# Recognition of a helical surface on a bacterial dehydratase by a nanobody

A surface built largely of alanine and glycine offers a binder few side chains to grip, while charged residues at its margins are already well served by water. That is the problem posed by this mostly helical site on a putative pterin-4-alpha-carbinolamine dehydratase from Actinomycetes.

Target sequence: MSKRTLLTEDEIAAGLAALPDWQREGGAIRRTAETADFRTAIRVVDQVAEAAEELDHHPDIDIRWRTLTFVLSTHSAGGLTGLDLTMAARIDRSLREA

Starting nanobody: QVKLEESGGGLVQAGGSLRLSCAASERTFDIDSVAWFRQAPGAEREFVAVIDLSGGRTYYADSVKGRFTISRDNAKVTVYLQMNNLKREDTAVYFCAVSTEFYLTVKIEEYAYWGQGTQVTVSS

Computed backbone of the complex, before any changes:
């Protein structure tokens, strides 16, 4: 399944070129973002949860008041896949629209 | 659906320049990114460059970095490939394509819509 295949270094570099707020951490990518208030942070998390269920691919989510940290990897593949990049783009959209 | 039309190909001497254009028409959806691929005689189609239309972010194959520049026209969905310091190995049919993914990709199988191609021939 192509979406769960481990990405090559070039594929990761290409995907991250348009995801500048995400940083590589070993076999994962991470983004930290601040929302206007706690209620907005929870709304973003709810939108991300809906996207994660649709894709059957779920980020780690840390909520500290209005600061959100998202971590994505594909543990079954041992690194980053297209699902991680797709989910990152969905998270960015939710943060942008909040 | 979308129709992609490439133009700007031709014969050029080594060291010369060409600018290719990719125009999108008959669109039924917004396009997020556009890439150029090329296929030399007897070779597989290979990635050249991609641009994110909303953010203007780009990614290039190593073989063309510093010589080729992908750009966009904000007024219309038209993407350009400026090719400088052309070499014989750049001889190929150049195709523009649109991805079905929400991220920039170099993977040919992630491109759903393709133009018919424009020939670039670099002579010595």
């Amino acid at each position: 399944m192509s979406k769960r295949t481990l990405l090559t270094e070039d594929e990761i570099a290409a995907g991250l070129a348009a995801l500048p707020d995400w940083q590589r951490e070993g076999g994962a990518i991470r983004r930290t973002a601040e929302t206007a208030d706690f209620r907005t942070a929870i709304r973003v998390v709810d939108q991300v949860a809906e996207a994660a269920e649709e894709l059957d691919h779920h980020p780690d989510i840390d909520i500290r008041w209005r600061t959100l940290t998202f971590v994505l990897s594909t543990h079954s593949a041992g690194g980053l896949t297209g699902l991680d990049l797709t989910m990152a783009a969905r998270i960015d959209r939710s943060l942008r629209e909040a | 659906q979308v129709k992609l039309e490439e133009s700007g190909g031709g014969l050029v001497q080594a060291g010369g320049s060409l600018r290719l254009s990719c125009a999108a028409s008959e669109r039924t959806f917004d396009i997020d990114s556009v890439a150029w691929f090329r296929q030399a005689p007897g070779a597989e189609r290979e990635f050249v460059a991609v641009i994110d239309l909303s953010g203007g972010r780009t990614y290039y194959a190593d073989s063309v970095k510093g010589r080729f520049t992908i750009s966009r026209d904000n007024a219309k969905v038209t993407v350009y490939l400026q090719m400088n310091n052309l070499k014989r190995e750049d001889t190929a049919v150049y195709f523009c394509a649109v991805s079905t993914e929400f991220y920039l990709t170099v993977k040919i199988e992630e491109y759903a819509y393709w133009g018919q191609g424009t020939q670039v021939t670099v002579s010595s």

All structures and outcomes described here are computed predictions, and real binding may differ. Residues are numbered sequentially along each chain, not by an antibody scheme.

At the start, the binder's CDR2 loop lays Arg57 against target Ala17, Ala18 and Pro20, with Tyr59 alongside. In CDR3, Glu101 forms a salt bridge with target Lys3, and Tyr103, Leu104, Val106 and Lys107 lie against the helices. Every mutation is made in the binder, on the best design so far, called the parent.

Variant 1. Tyr59Ser and Tyr103Pro replace two aromatic residues. Tyr59 hydrogen-bonds to target Asp10 and covers Ala13 and Ala14, while Tyr103 rests on target Gly82, Leu85 and Thr86. The variant is predicted to bind far more weakly than the parent. No reliable binding geometry emerges. Both broad rings are lost and proline constrains the loop backbone, so either change could be responsible.

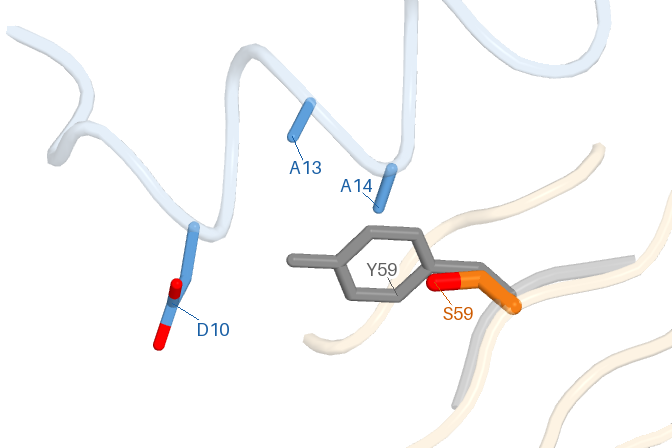
Tyr59Ser overlaid on the parent's pose near target Asp10, Ala13 and Ala14, with the old side chain gray, the new one orange and target residues blue. Here and below, any dashes link polar atoms that lie close in one sampled model; only those that persist from model to model count as bonds in the text.

Variant 2. Tyr103Phe removes the hydroxyl from the ring on target Gly82, Leu85 and Thr86, and Lys107Leu replaces a lysine lying against target Glu11. The pair is predicted to be very harmful to binding. The binder finds no well-defined position, and the two mutations cannot be judged separately from this result.

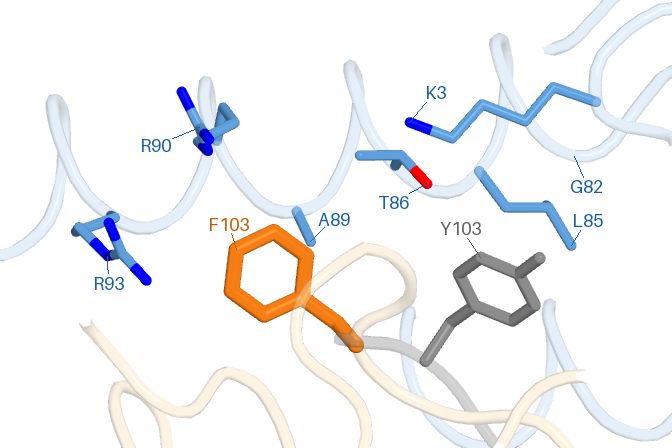
Tyr103Phe with target Gly82, Leu85, Thr86 and their neighbors.

Variant 3. Lys107Leu alone changes the residue against target Glu11. Carrying it, the binder is expected to be severely impaired, and its placement is again uncertain. This mutation could therefore account for variant 2. Although the lysine makes no salt bridge in the model, its positive charge may suit this acidic part of the target.

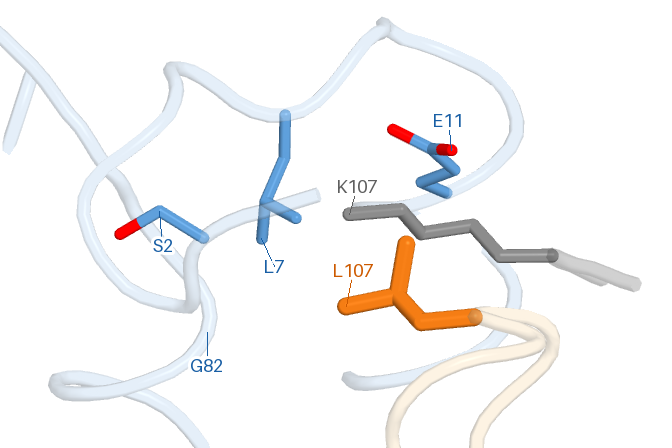
Lys107Leu with target Ser2, Leu7, Glu11 and Gly82.

Variant 4. Tyr59Leu puts a branched aliphatic group in place of the tyrosine that bonds to target Asp10 and covers Ala13 and Ala14. It leaves the predicted hold on the target looser than the parent's. Leu59 touches Asp10, Glu11 and Ala14 without a hydrogen bond, and the binder shifts. Binder Phe102 gains target Leu19 and Ala89, and binder Thr105 bonds to Glu11, but Arg57 leaves Ala17 and Pro20, and Tyr103 leaves Thr86. The flat ring probably helps seat the binder on the alanines.

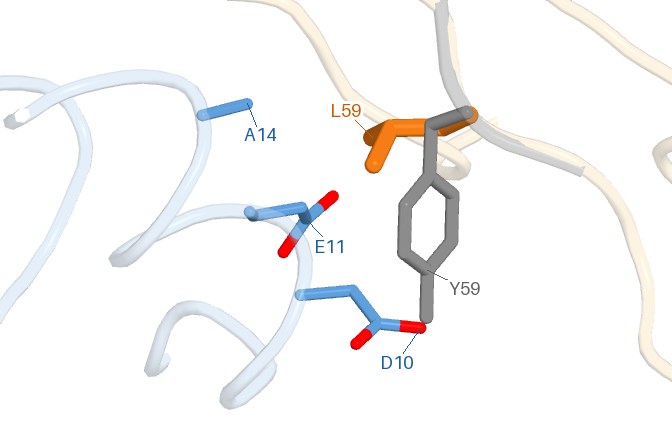
Tyr59Leu with target Asp10, Glu11 and Ala14, the parent overlaid on the new pose.

Variant 5. Asp52Asn and Thr58Asp alter CDR2 residues that only graze target Ala18 and Ala17, respectively. Weaker binding than the parent's is expected. Asn52 makes no lasting contact and Asp58 remains marginal, while Arg57 loses Ala17 and Tyr59 loses its bond to Asp10. Moving the negative charge may disturb the loop, though neither mutation is tested alone.

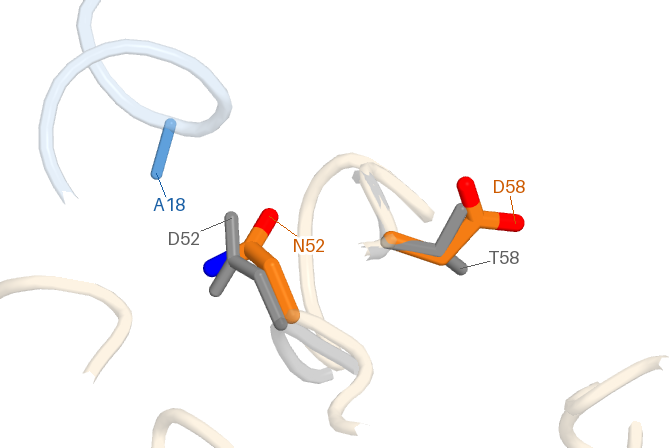
Asp52Asn and Thr58Asp with target Ala18.

Variant 6. Tyr103Ile replaces the ring on target Gly82, Leu85 and Thr86. Leu104Trp enlarges a residue that touches target Ala18 and makes a backbone-to-backbone hydrogen bond with Gly15. In the prediction, the combination is highly detrimental to binding. No credible complex forms. Tryptophan may be too bulky where the backbones approach so closely, or isoleucine may be a poor substitute for the ring.

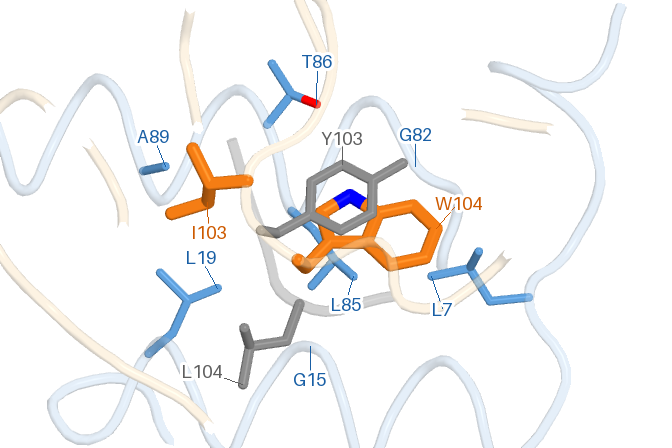
Tyr103Ile and Leu104Trp with target Gly15, Leu19, Gly82, Leu85 and Thr86.

Variant 7. Val106Ile adds one carbon to a side chain resting on target Glu11. With it, the binder is improved in predicted binding and becomes the new parent. Ile106 reaches Asp10 as well as Glu11, and the extra nonpolar contact plausibly explains the gain, since even acidic residues offer hydrocarbon stems. Tyr59 loses its bond to Asp10 and Tyr103 its contact with Thr86, so neither interaction appears essential.

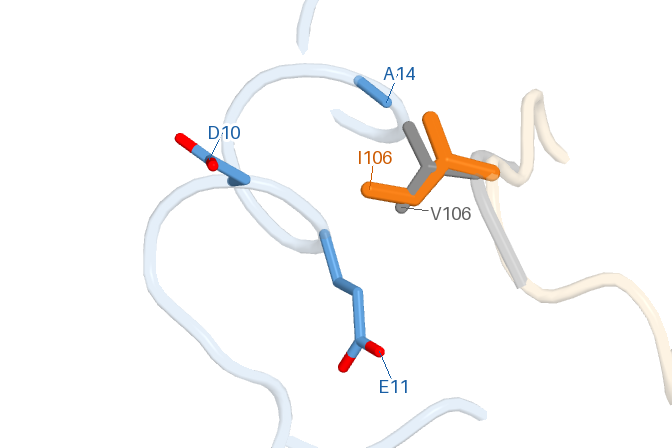
Val106Ile with target Asp10, Glu11 and Ala14.

Variant 8. Tyr103Trp enlarges the ring now resting on target Gly82 and Leu85, and Leu104Ile moves the branch point of the residue at target Gly15 and Ala18. Together they leave the modelled hold much looser, with no dependable pose. Both changes keep the chemical class, which suggests that shape matters at one or both positions.

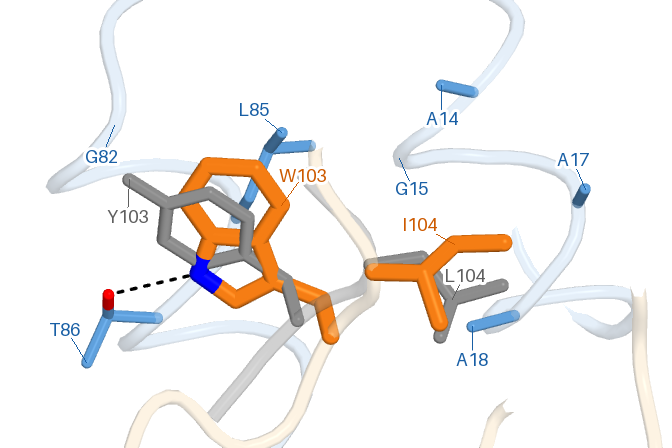
Tyr103Trp and Leu104Ile with target Gly15, Ala18, Gly82 and Leu85.

Variant 9. Lys107Leu, at the contact with target Glu11, is now made beside Ile106. This variant is expected to bind much more weakly than the parent. The complex is once more poorly defined, so the added packing at 106 apparently cannot make up for the lysine.

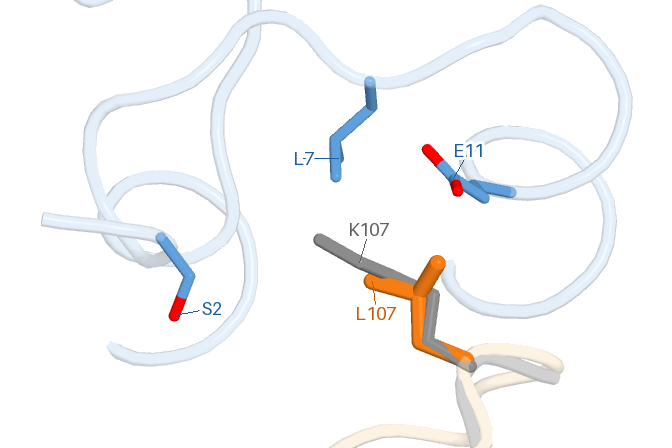
Lys107Leu with target Ser2, Leu7 and Glu11.

Variant 10. Tyr59Asp and Tyr103Asp put carboxylates in place of the rings on target Ala13 and Ala14 and on Gly82 and Leu85. The computed effect on binding is strongly harmful. The binder has no settled orientation. Short, charged side chains would cover these nonpolar patches poorly, and Asp59 might also be repelled by target Asp10.

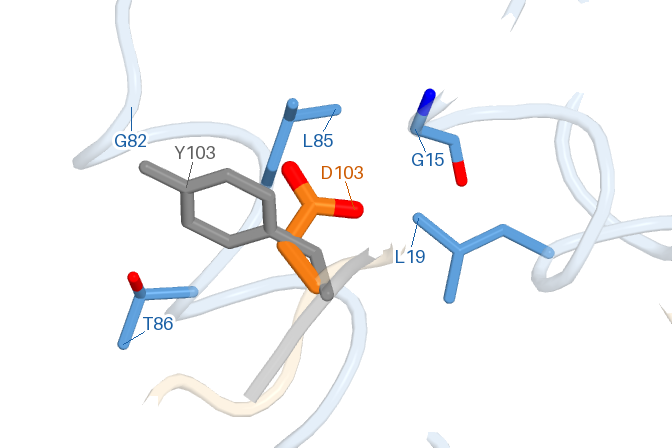
Tyr103Asp overlaid on the parent's pose, with target Gly82, Leu85 and Thr86.

Variant 11. Phe102Glu replaces a ring that only brushes target Thr86 and Ala89, and Lys107Leu changes the contact with target Glu11. Carrying both, the binder is about unchanged in predicted binding, and the parent is kept. Glu102 lies against target Arg90 and forms salt bridges with Arg90 and Arg93, while Leu107 rests on Glu11. Since Lys107Leu alone is so damaging in this parent, the glutamate appears to compensate, probably through those ion pairs.

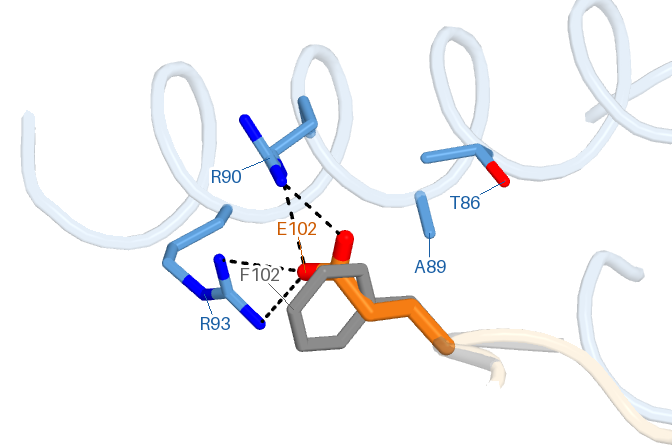
Phe102Glu with target Thr86, Ala89, Arg90 and Arg93.

Variant 12. Tyr103Phe and Lys107Leu, at target Gly82 and Leu85 and at Glu11, are now combined with Ile106. They are expected to loosen the hold greatly. No clear pose results. Lys107Leu does the same alone, so the value of the tyrosine hydroxyl remains unknown.

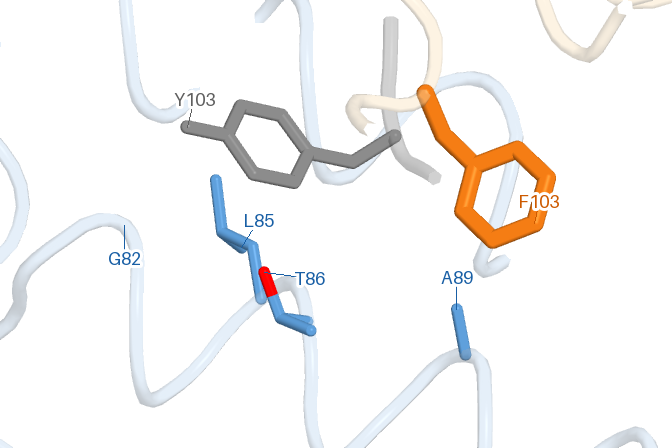
Tyr103Phe overlaid on the parent's pose, with target Gly82, Leu85, Thr86 and Ala89.

Variant 13. Phe102Asn and Tyr103Thr put small polar groups in place of adjacent rings, the first skimming target Thr86 and Ala89 and the second seated on Gly82 and Leu85. Far weaker binding than the parent's is predicted. The model cannot place the binder with confidence. Threonine probably covers too little of the helix, and neutral asparagine offers no compensating salt bridge.

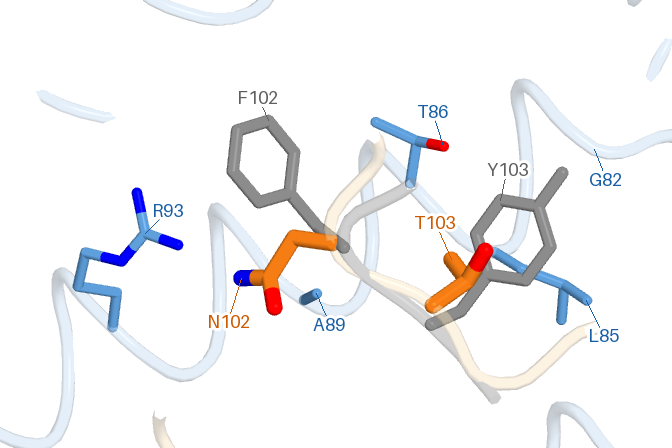
Phe102Asn and Tyr103Thr with target Gly82, Leu85, Thr86, Ala89 and Arg93.

Variant 14. Tyr59Arg replaces the ring over target Ala13 and Ala14, and Phe102Ile the one in light contact with Thr86 and Ala89. This pair is modelled as very harmful to binding. No convincing arrangement is found. A flexible, charged arginine may suit the alanines poorly, but a contribution from Ile102 cannot be excluded.

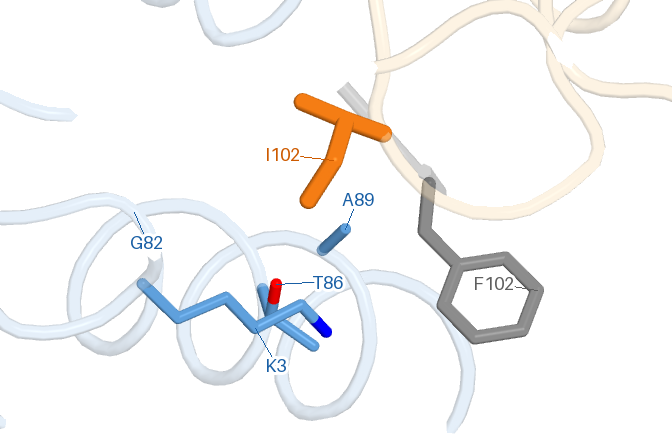
Phe102Ile overlaid on the parent's pose, with target Lys3, Gly82, Thr86 and Ala89.

Variant 15. Ile31Phe enlarges a CDR1 residue that has no persistent contact with the target. The binder is essentially unchanged in expected binding, and the parent stays. Phe31 does not engage the target either, so the position seems to lie outside the interface.

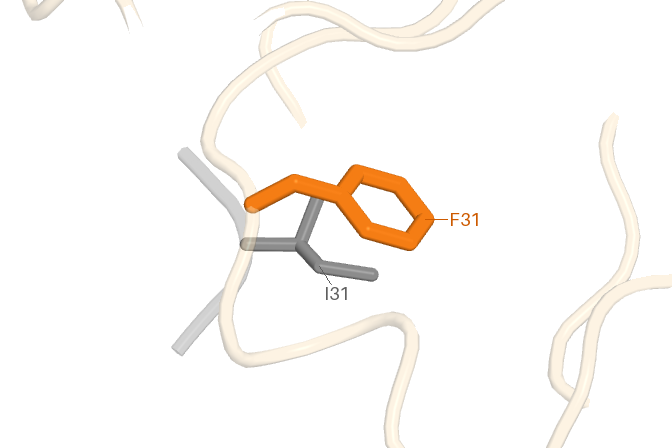
Ile31Phe, with no target residue near enough to be drawn.

Variant 16. Thr58Asn changes a residue at the fringe of target Ala17, and Phe102Asp the ring that brushes Thr86 and Ala89. They leave the predicted hold tighter, and both pass into the new parent. Asn58 stays peripheral, whereas Asp102 forms a salt bridge with target Arg90. That ion pair is a plausible source of the gain, in keeping with variant 11, although the two mutations are not separated.

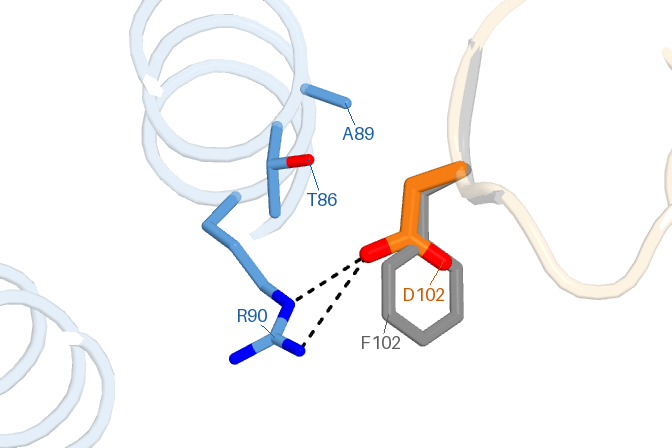
Phe102Asp with target Thr86, Ala89 and Arg90.

Variant 17. Asp102Glu lengthens the acid paired with target Arg90, and Glu110Asn neutralizes a CDR3 residue with no regular target contact. The variant is predicted to bind more strongly than the parent, which it replaces. Glu102 bridges to both Arg90 and Arg93 and lies against Thr86, while Asn110 remains out of contact. The longer reach may explain the improvement, but an indirect effect of Asn110 is possible.

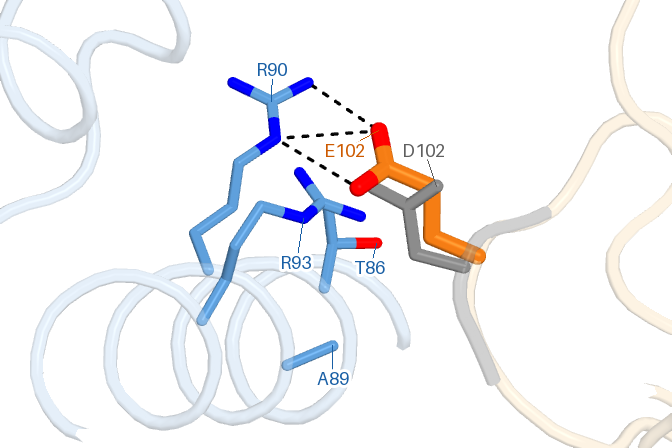
Asp102Glu with target Thr86, Ala89, Arg90 and Arg93.

Variant 18. Tyr103Gln substitutes a flexible amide for the ring on target Gly82 and Leu85. The prediction is severe harm to binding. No trustworthy pose remains, even with Glu102 present. This single mutation shows the importance of the tyrosine, whose broad face probably fits the stretch of helix that glycine leaves exposed.

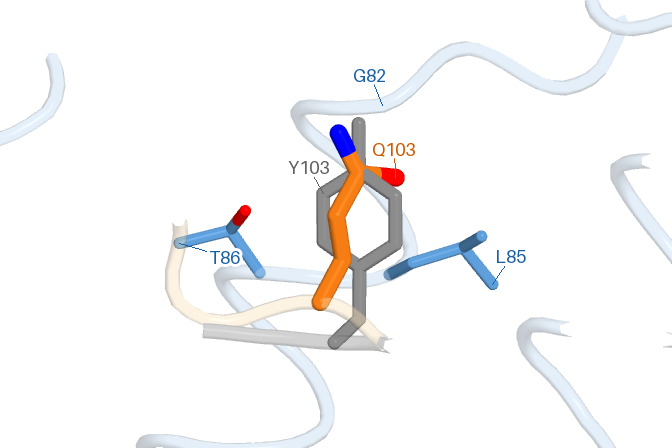
Tyr103Gln with target Gly82, Leu85 and Thr86.

Variant 19. Ile106Gly removes the side chain lying on target Asp10 and Glu11. Without it, the binder is greatly impaired in predicted binding. Gly106 makes only a glancing contact with Ala14. The order of isoleucine over valine, and glycine far below isoleucine, suggests that nonpolar bulk matters here, though glycine may also make the loop more mobile.

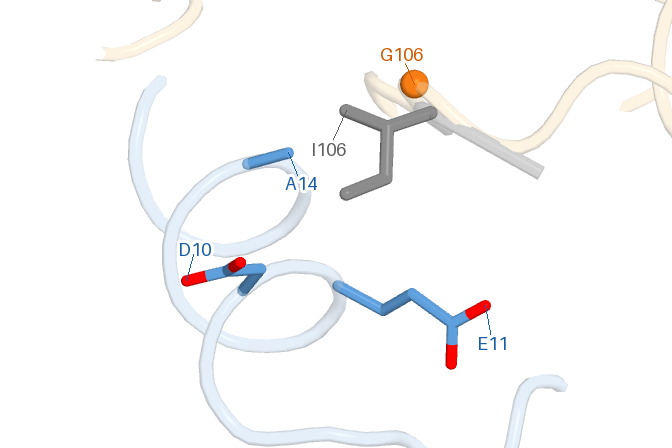
Ile106Gly with target Asp10, Glu11 and Ala14.

The best design overall is variant 17, which differs from the start by Thr58Asn, Phe102Glu, Val106Ile and Glu110Asn. It is predicted to bind far better than the starting nanobody, with a confidently modelled interface.

Final sequence: QVKLEESGGGLVQAGGSLRLSCAASERTFDIDSVAWFRQAPGAEREFVAVIDLSGGRNYYADSVKGRFTISRDNAKVTVYLQMNNLKREDTAVYFCAVSTEEYLTIKIENYAYWGQGTQVTVSS

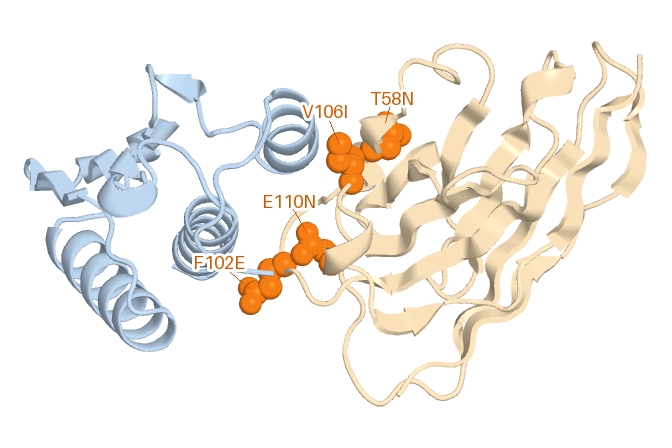
The final complex, with the target pale blue, the binder pale orange and the side chains that differ from the start as orange spheres.

The predictions favor a binder that covers the small helical residues of this target closely and matches the charges at their edges. Binder Tyr59 belongs over target Ala13 and Ala14, and Tyr103 over Gly82 and Leu85. Leu104 sits against Ala18 with its backbone bonded to Gly15, while Asp52 touches Ala18 and Arg57 spans Ala17, Ala18 and Pro20. Position 106 favors isoleucine against the stems of Asp10 and Glu11, and position 107 favors lysine beside Glu11. Position 102 favors an acid, with glutamate able to reach both Arg90 and Arg93.

The predictions argue against leucine at 59 or 107, glutamine at 103 and glycine at 106. Other replacements at 59 and 103, and those at 52 and 104, also fare poorly, but only in paired mutations, so that evidence is less direct. Added bulk at position 31, away from the target, brings no expected benefit.